The target here is a DUF4258 domain-containing protein from bacteria, possibly just one domain of a longer chain. The binder is a nanobody of 117 residues, numbered straight along the chain rather than by an antibody scheme.

Target sequence: MKPTVDGERIRAAVRQGRLQWHQHALERCLERGISREEIVDVLVKGEIIEVYGQDKPYPSCLMLYVAREVLHVIAALDDDAGICHVITAYRPDLEHFEPGFRKRRK

The site is a mixed surface. One helix supplies His24, Glu27, Arg28, Glu31 and Arg32. Neighboring strands add Tyr52, Leu62, Ile74, His85, Ile87, Thr88 and Tyr90, and loops contribute His22, Asp55, Lys56, Pro57, Tyr58, His96, Phe97 and Arg104. So a binder meets greasy patches, aromatic rings and charges of both signs within one footprint.

Starting nanobody: QVQLAESGGGLVQPGGSLRLSCSASGGTSRIIEMGWYRQAPGKQRELVASILMPPVGLTNYADSVKGRFTISRDNVEKRVYLEMNNLKPEDTAVYYCNAFASLKQYWGQGTQVTVSS

A model of the two together, with the target as the first chain:
Amino acid sequence: MKPTVDGERIRAAVRQGRLQWHQHALERCLERGISREEIVDVLVKGEIIEVYGQDKPYPSCLMLYVAREVLHVIAALDDDAGICHVITAYRPDLEHFEPGFRKRRK
Amino acid sequence: QVQLAESGGGLVQPGGSLRLSCSASGGTSRIIEMGWYRQAPGKQRELVASILMPPVGLTNYADSVKGRFTISRDNVEKRVYLEMNNLKPEDTAVYYCNAFASLKQYWGQGTQVTVSS
């Protein structure tokens, strides 16, 4: 079964300048001190750690990138248009994720 | 298509407490974040508190309510609460529940909170 969202399609959308920033995402990221450049780094260099294939209007995923800080980004992919939508971004914590921040605590 | 139902507003004295509740229903949309905004007469609507839905749980608060208000959620239901303590007259406003899902924001009808002697 082909994945509904994969990293190469996300990277392609970003490199082609097809990245859609939603006002909600921008407001939350400003409050959290996360720059657009940091989010782009996650989209280009990060790994998909969860896929939400049933999300509407487009399937989405959770991506992780580790630099100085660990960042999570939720992104949706409009595959027909080749557009990547930034839904939100945050710094995961150990209250909700196991060390390494790839796996949710039970 | 998300529907939000709010409860818990009312009239309280300065220093009092209230607990607001909001439940989300309708559709199969995965909710990314829920929260509370407020709007006092003559002012712009402002974020009071928000919480990312499971598994994240990250909360955000306006500076004016930090230490006095707490947002929380029911782990098994699409429901959030706002515990408001040490209420002040400047907290008087209509409080709106908000949810972000399917690239859209959804709003409740609002509930009045009045803090007055």

The structures and the outcomes below are all computed: each effect is a structure prediction model's judgment of the interface, and no experiment has confirmed any of it. Each round makes one or two swaps on the running best, which at first is the starting design.

Round 1 is F100H, in CDR3. Phe100 of the binder lies against the target's His24 and Ile87. The swap ranks about level with the start, so Phe100 stays. His100 keeps its place against His24 and adds a hydrogen bond to it, but contact with Ile87 disappears, and nearby Ile32 loses Ile87 too. A plausible reading is that the polar gain roughly pays for the lost greasy contact.

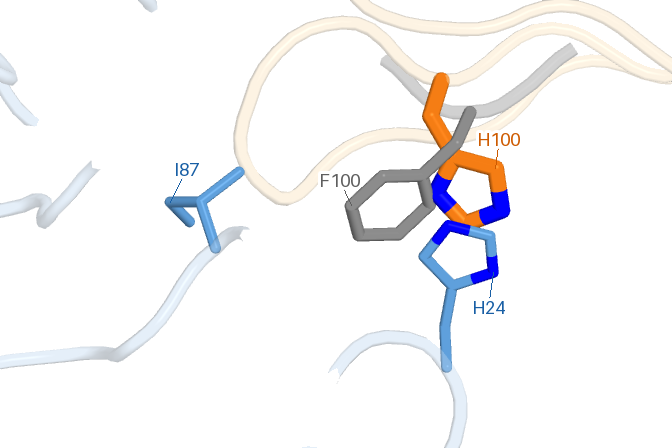
Close-up of F100H, with the old side chain in gray, the new one in orange and the target's His24 and Ile87 in blue. Only one of the repeated predictions is pictured each time, with dashes for its possible hydrogen bonds; only those that persist from model to model count as bonds in the text.

Round 2 moves to CDR1 with R30S. Arg30 forms a salt bridge with the target's Asp55, lies along Tyr52 and hydrogen-bonds to Ser60. The swap is predicted to impair binding by a large margin, and Arg30 is kept. Ser30 has no lasting contact with the target. The binder's Glu33 gains a salt bridge with Arg28, but that evidently doesn't compensate. The likely reason is that serine is short and uncharged, so it can't answer Asp55.

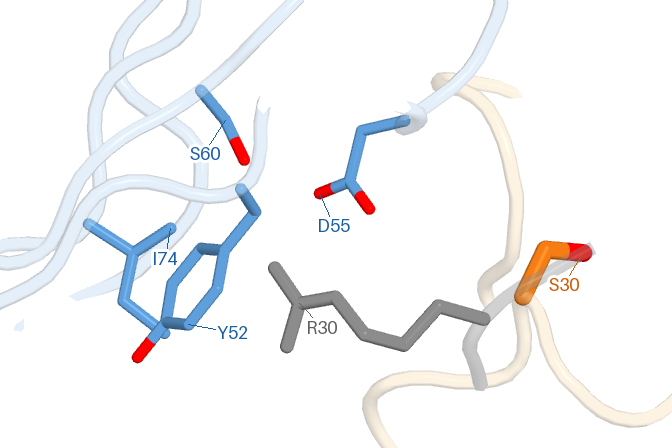
Close-up of R30S, showing the target's Tyr52, Asp55, Ser60 and Ile74.

Round 3 pairs R30N with P55E, still on the starting design. Arg30 has the contacts just described, while Pro55, in CDR2, rests against the target's Arg104. The pair ranks far lower and is dropped. Asn30 only grazes Asp55 and Lys56, and Glu55 stays beside Arg104 without a recorded salt bridge. Losing the positive charge at 30 probably accounts for much of the drop, as in R30S, but P55E is never tried alone, so its share is unknown.

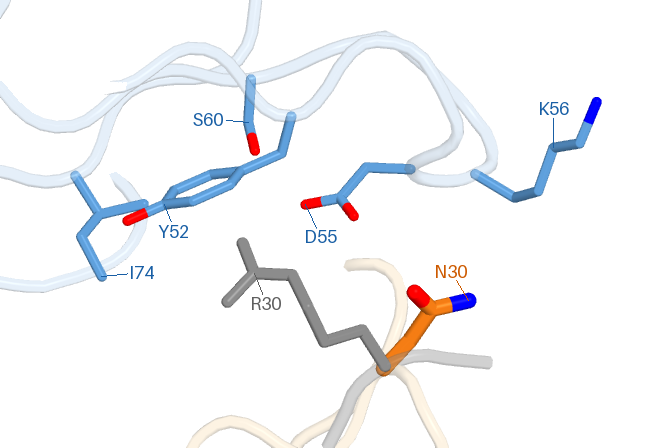
Close-up of R30N, showing the target's Tyr52, Asp55, Lys56, Ser60 and Ile74.

Round 4 is V56Q, in CDR2. Val56 sits against the target's Tyr90, and its backbone hydrogen-bonds to His96. The swap makes next to no difference to the ranking, and Val56 remains. Gln56 touches both Tyr90 and His96 and hydrogen-bonds to His96, while Ile32 picks up Thr88. Since valine already had a hydrogen bond to His96 through its backbone, the glutamine may add little that is new.

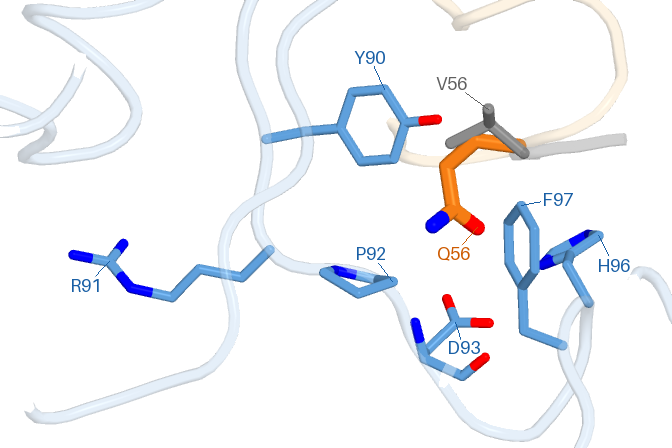
Close-up of V56Q, showing the target's Tyr90, Arg91, Pro92, Asp93, His96 and Phe97.

Round 5 combines E33D in CDR1 with F100Y in CDR3. Glu33 hydrogen-bonds to the target's His24, touches Arg28 and forms a salt bridge with Arg32; Phe100 covers His24 and Ile87. Together the swaps are predicted to improve binding, and both carry forward into a new running best. Asp33 keeps the hydrogen bond to His24 but gives up the Arg32 salt bridge. Tyr100 holds the same two neighbors as Phe100, and Ile32 gains Thr88. The contacts don't show which swap helps, or whether both do.

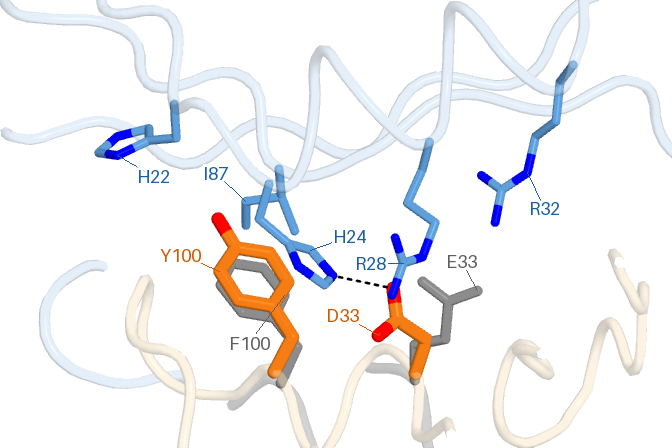
Close-up of E33D and F100Y, showing the target's His22, His24, Arg28, Arg32 and Ile87.

Round 6 tests the new residue with Y100L. Tyr100 lies against His24 and Ile87 of the target. This one ranks far lower, and Tyr100 stays. Leu100 still reaches His24 but not Ile87, and two binder neighbors suffer: Ile32 loses Thr88, and Gln105 loses a hydrogen bond to His24. Leucine is greasy but has no ring, which suggests that an aromatic side chain matters here.

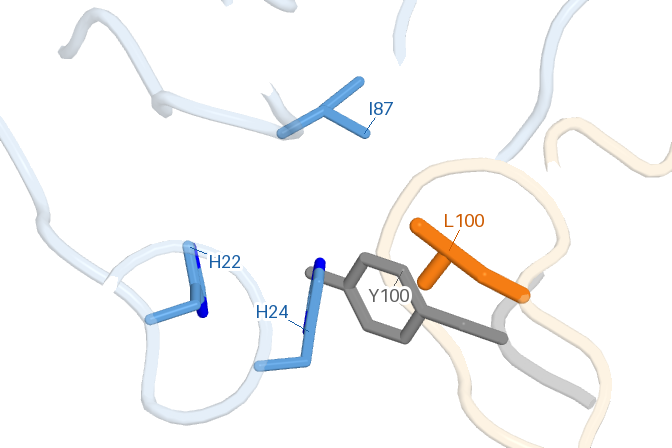
Close-up of Y100L, showing the target's His22, His24 and Ile87.

Round 7 is I32L, in CDR1. Ile32 nestles against the target's Ile87 and Thr88. The swap looks minimal, yet the predicted harm is large, and Ile32 is retained. Leu32 keeps Thr88 and loses Ile87. The two side chains match in size and greasiness, so the difference presumably lies in shape, with isoleucine branching closer to the backbone. One lost contact doesn't fully explain so big a fall.

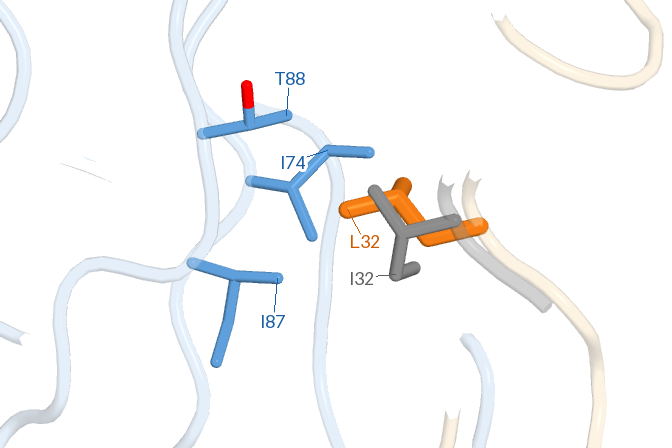
Close-up of I32L, showing the target's Ile74, Ile87 and Thr88.

Round 8 returns to position 30 with R30Y. Arg30 still has its salt bridge with Asp55, its contact with Tyr52 and its hydrogen bond to Ser60. The tyrosine is predicted to impair binding badly, so the arginine survives again. Tyr30 is far from idle: it hydrogen-bonds to the backbone of the target's Gln54 and lies against Asp55 and Lys56. What it lacks is a positive charge to pair with Asp55, the same deficit as serine and asparagine.

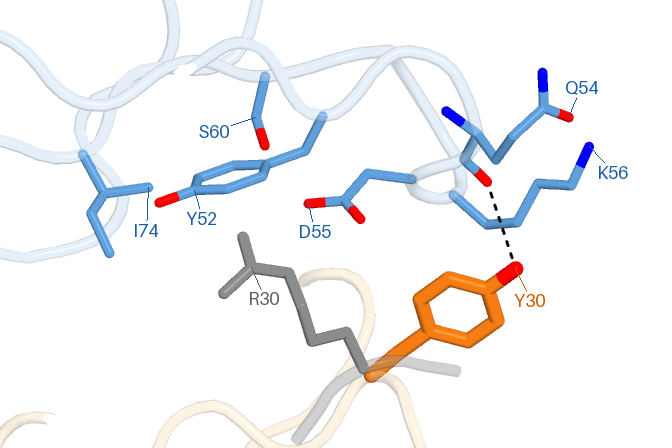
Close-up of R30Y, showing the target's Tyr52, Gln54, Asp55, Lys56, Ser60 and Ile74.

Round 9 is Y100W. Tyr100 is in contact with His24 and Ile87, as before. The swap falls far below the running best, and Tyr100 holds. Trp100 hydrogen-bonds to His24 and stays against it, but Ile87 is lost. Around it, Asp33 loses its packing against His24, and Gln105 loses His24 altogether, while Asn60 gains a hydrogen bond to Glu31. Tryptophan is aromatic but larger, so it may be crowding its neighbors.

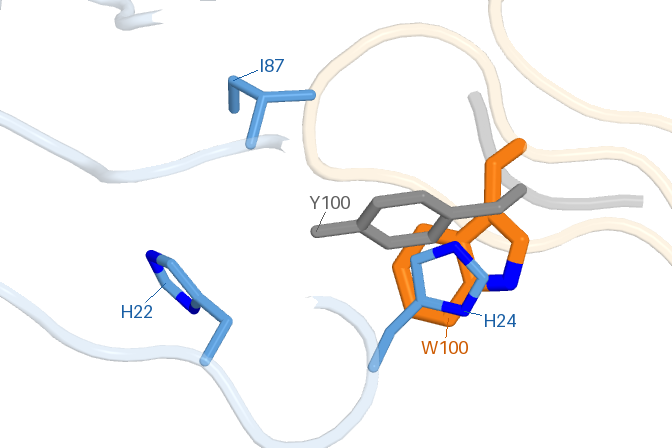
Close-up of Y100W, showing the target's His22, His24 and Ile87.

Round 10 is G57P, in CDR2. Gly57 has no side chain and makes only fleeting contact with the target's His96. The proline ranks higher and becomes part of the running best. Pro57 now rests against His96. Next door, Val56 gains Phe97 but gives up its backbone hydrogen bond to His96. The benefit likely comes from the extra nonpolar surface that proline offers the histidine ring.

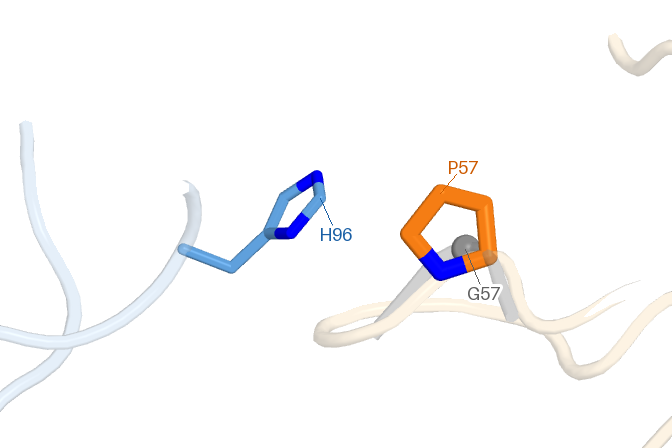
Close-up of G57P, showing the target's His96.

Round 11 joins D33E in CDR1 to L103F in CDR3. Asp33 hydrogen-bonds to His24 and touches Arg28; Leu103 fills a spot among the target's His22, Pro57, Tyr58 and His85. The pair is predicted to impair binding severely, and neither swap is kept. On paper the contacts look richer: Glu33 forms salt bridges with Arg28 and Arg32, and Phe103 adds Ile87. The contact list therefore doesn't explain the result, and the two swaps can't be separated.

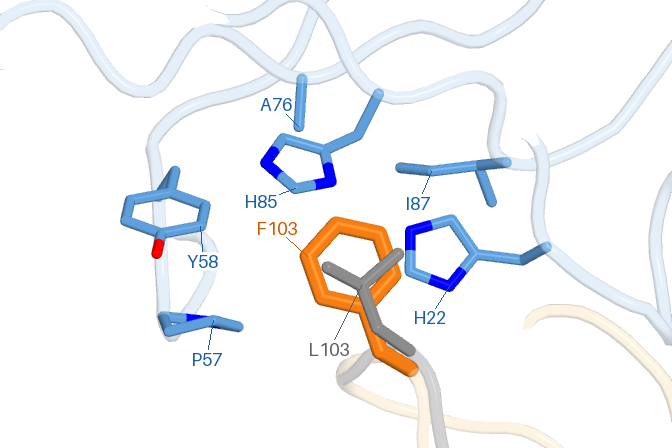
Close-up of L103F, showing the target's His22, Pro57, Tyr58, Ala76, His85 and Ile87.

Round 12 takes position 103 alone, with L103N. Leu103 has the same four neighbors as in the previous round. Asparagine ranks lower, a clear loss though not among the steepest, and Leu103 stays. Asn103 keeps only His22. A polar side chain probably suits this largely nonpolar, aromatic spot poorly.

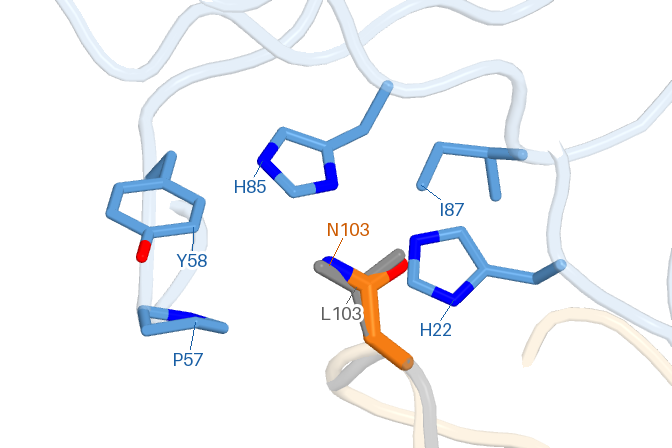
Close-up of L103N, showing the target's His22, Pro57, Tyr58, His85 and Ile87.

Round 13 is P54H, in CDR2. Pro54 has little to do, just brushing the target's Arg104. The histidine is predicted to improve binding, and it joins the running best. His54 settles against Tyr52. Its neighbor Pro55 shifts too, gaining Leu62, Ile74 and a backbone hydrogen bond to Arg104 while leaving Phe97. One aromatic ring meeting another may be part of the gain, alongside Pro55's new position.

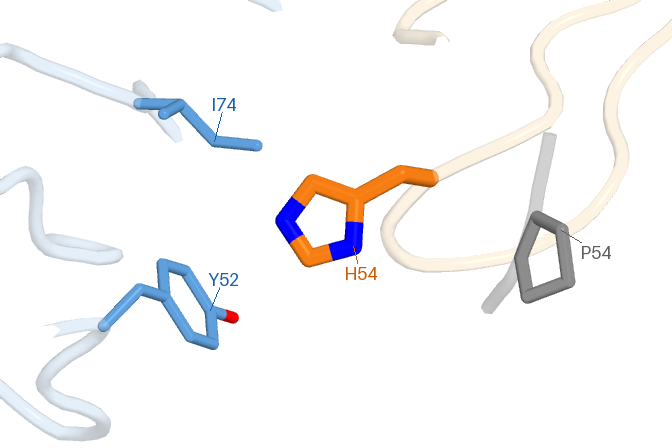
Close-up of P54H, showing the target's Tyr52 and Ile74.

Round 14 is D33Y. Asp33 hydrogen-bonds to His24 and sits against it. Tyrosine ranks lower, by a moderate step, and Asp33 remains. Tyr33 lies against Arg28 and Thr88 and hydrogen-bonds to Arg32 and Thr88, but His24 is abandoned. Ile32 loses Thr88, and Leu52 trades Tyr90 for Thr88. The swap removes a negative charge from a spot near His24 and two arginines, which plausibly costs more than the new contacts return.

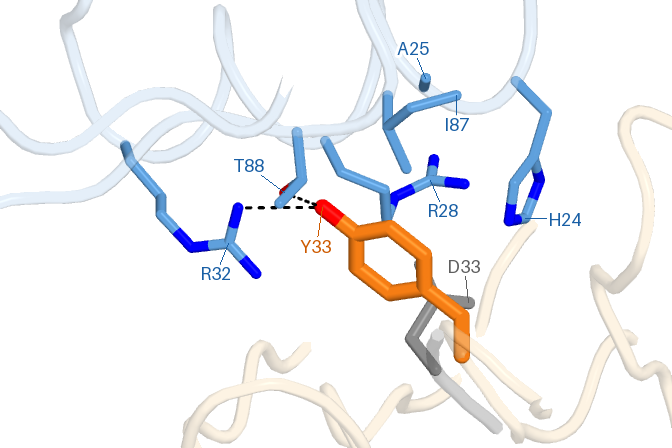
Close-up of D33Y, showing the target's His24, Ala25, Arg28, Arg32, Ile87 and Thr88.

Round 15 is L52V, in CDR2. Leu52 lies against the target's Tyr90. The trimmed side chain drops far down the ranking, and Leu52 is kept. Val52 makes only passing contact with Arg32, and Pro55 loses Leu62. Valine is probably too short to cover the tyrosine ring.

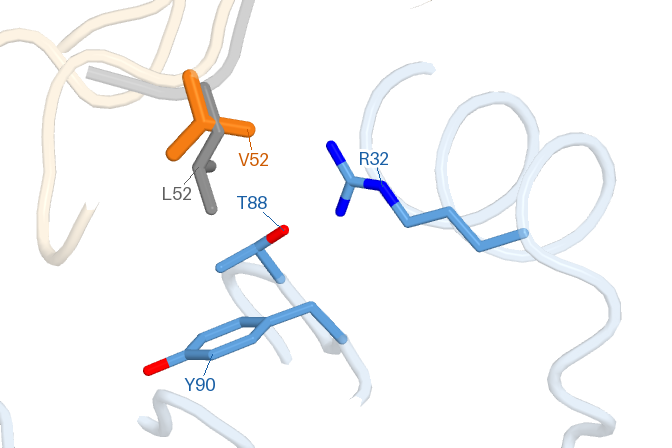
Close-up of L52V, showing the target's Arg32, Thr88 and Tyr90.

Round 16 couples P55L in CDR2 with N98Y in CDR3. Pro55 touches Leu62, Ile74 and Tyr90 and has its backbone hydrogen bond to Arg104; Asn98 merely skims His24. The pair ranks about even with the running best, so it isn't adopted. Leu55 keeps Ile74 and Tyr90 but loses Leu62 and the hydrogen bond. Tyr98 gains firm contact with His24, while His54 loses Tyr52 and Leu103 loses Ile87. Gains and losses may cancel, though the pair hides what each swap does.

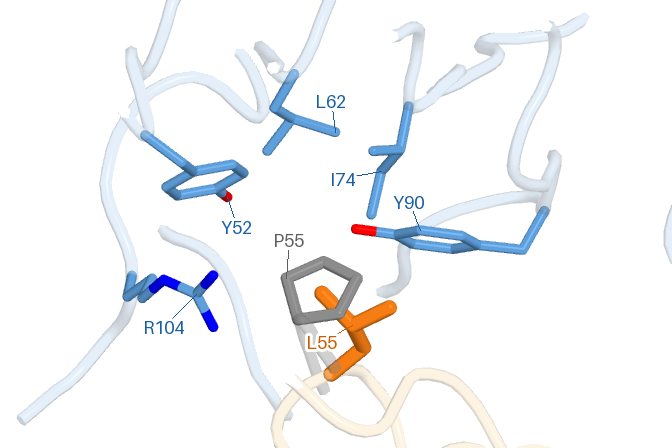
Close-up of P55L, showing the target's Tyr52, Leu62, Ile74, Tyr90 and Arg104.

That leaves the design from round 13 as the overall best. It carries E33D, F100Y, G57P and P54H, and it ranks far above the start, with a confidently predicted interface.

Best design: QVQLAESGGGLVQPGGSLRLSCSASGGTSRIIDMGWYRQAPGKQRELVASILMHPVPLTNYADSVKGRFTISRDNVEKRVYLEMNNLKPEDTAVYYCNAYASLKQYWGQGTQVTVSS

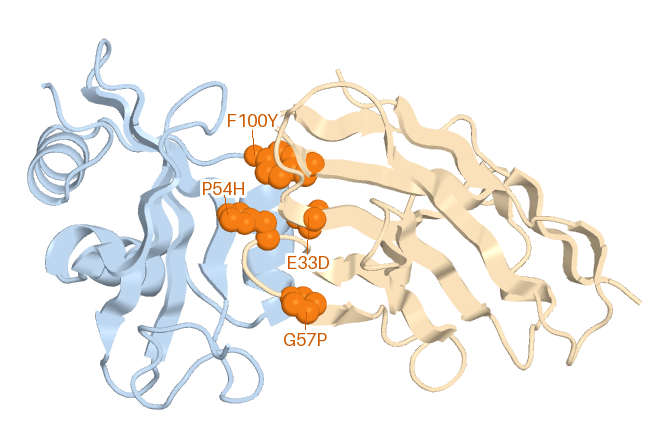
The whole final complex, with the target in pale blue, the binder in pale orange and the side chains that differ from the start as orange spheres.

So what does this target want? The predictions favor a positive charge at 30, facing Asp55: serine and tyrosine both fail there, as does asparagine in a pair. They favor isoleucine at 32 and leucine at 52, against the Ile87/Thr88 and Tyr90 patches, and even close greasy relatives cost a lot. Position 103 wants a nonpolar side chain; asparagine is worse, and phenylalanine is unresolved because it came with D33E.

Position 100 favors a mid-sized aromatic beside His24. Tyrosine is in the best design, leucine and tryptophan are poor, and histidine merely matched phenylalanine in the original background. At 33, an acid near His24 looks better than tyrosine, but the choice of aspartate over glutamate was only tested in pairs.

In CDR2, proline at 57 and histidine at 54 are each favored on their own, against His96 and Tyr52. Position 56 tolerates valine or glutamine, and 55 remains open. Above all, the predictions advise against giving up the Asp55 salt bridge, or trimming or reshaping the greasy side chains, in exchange for new polar contacts elsewhere.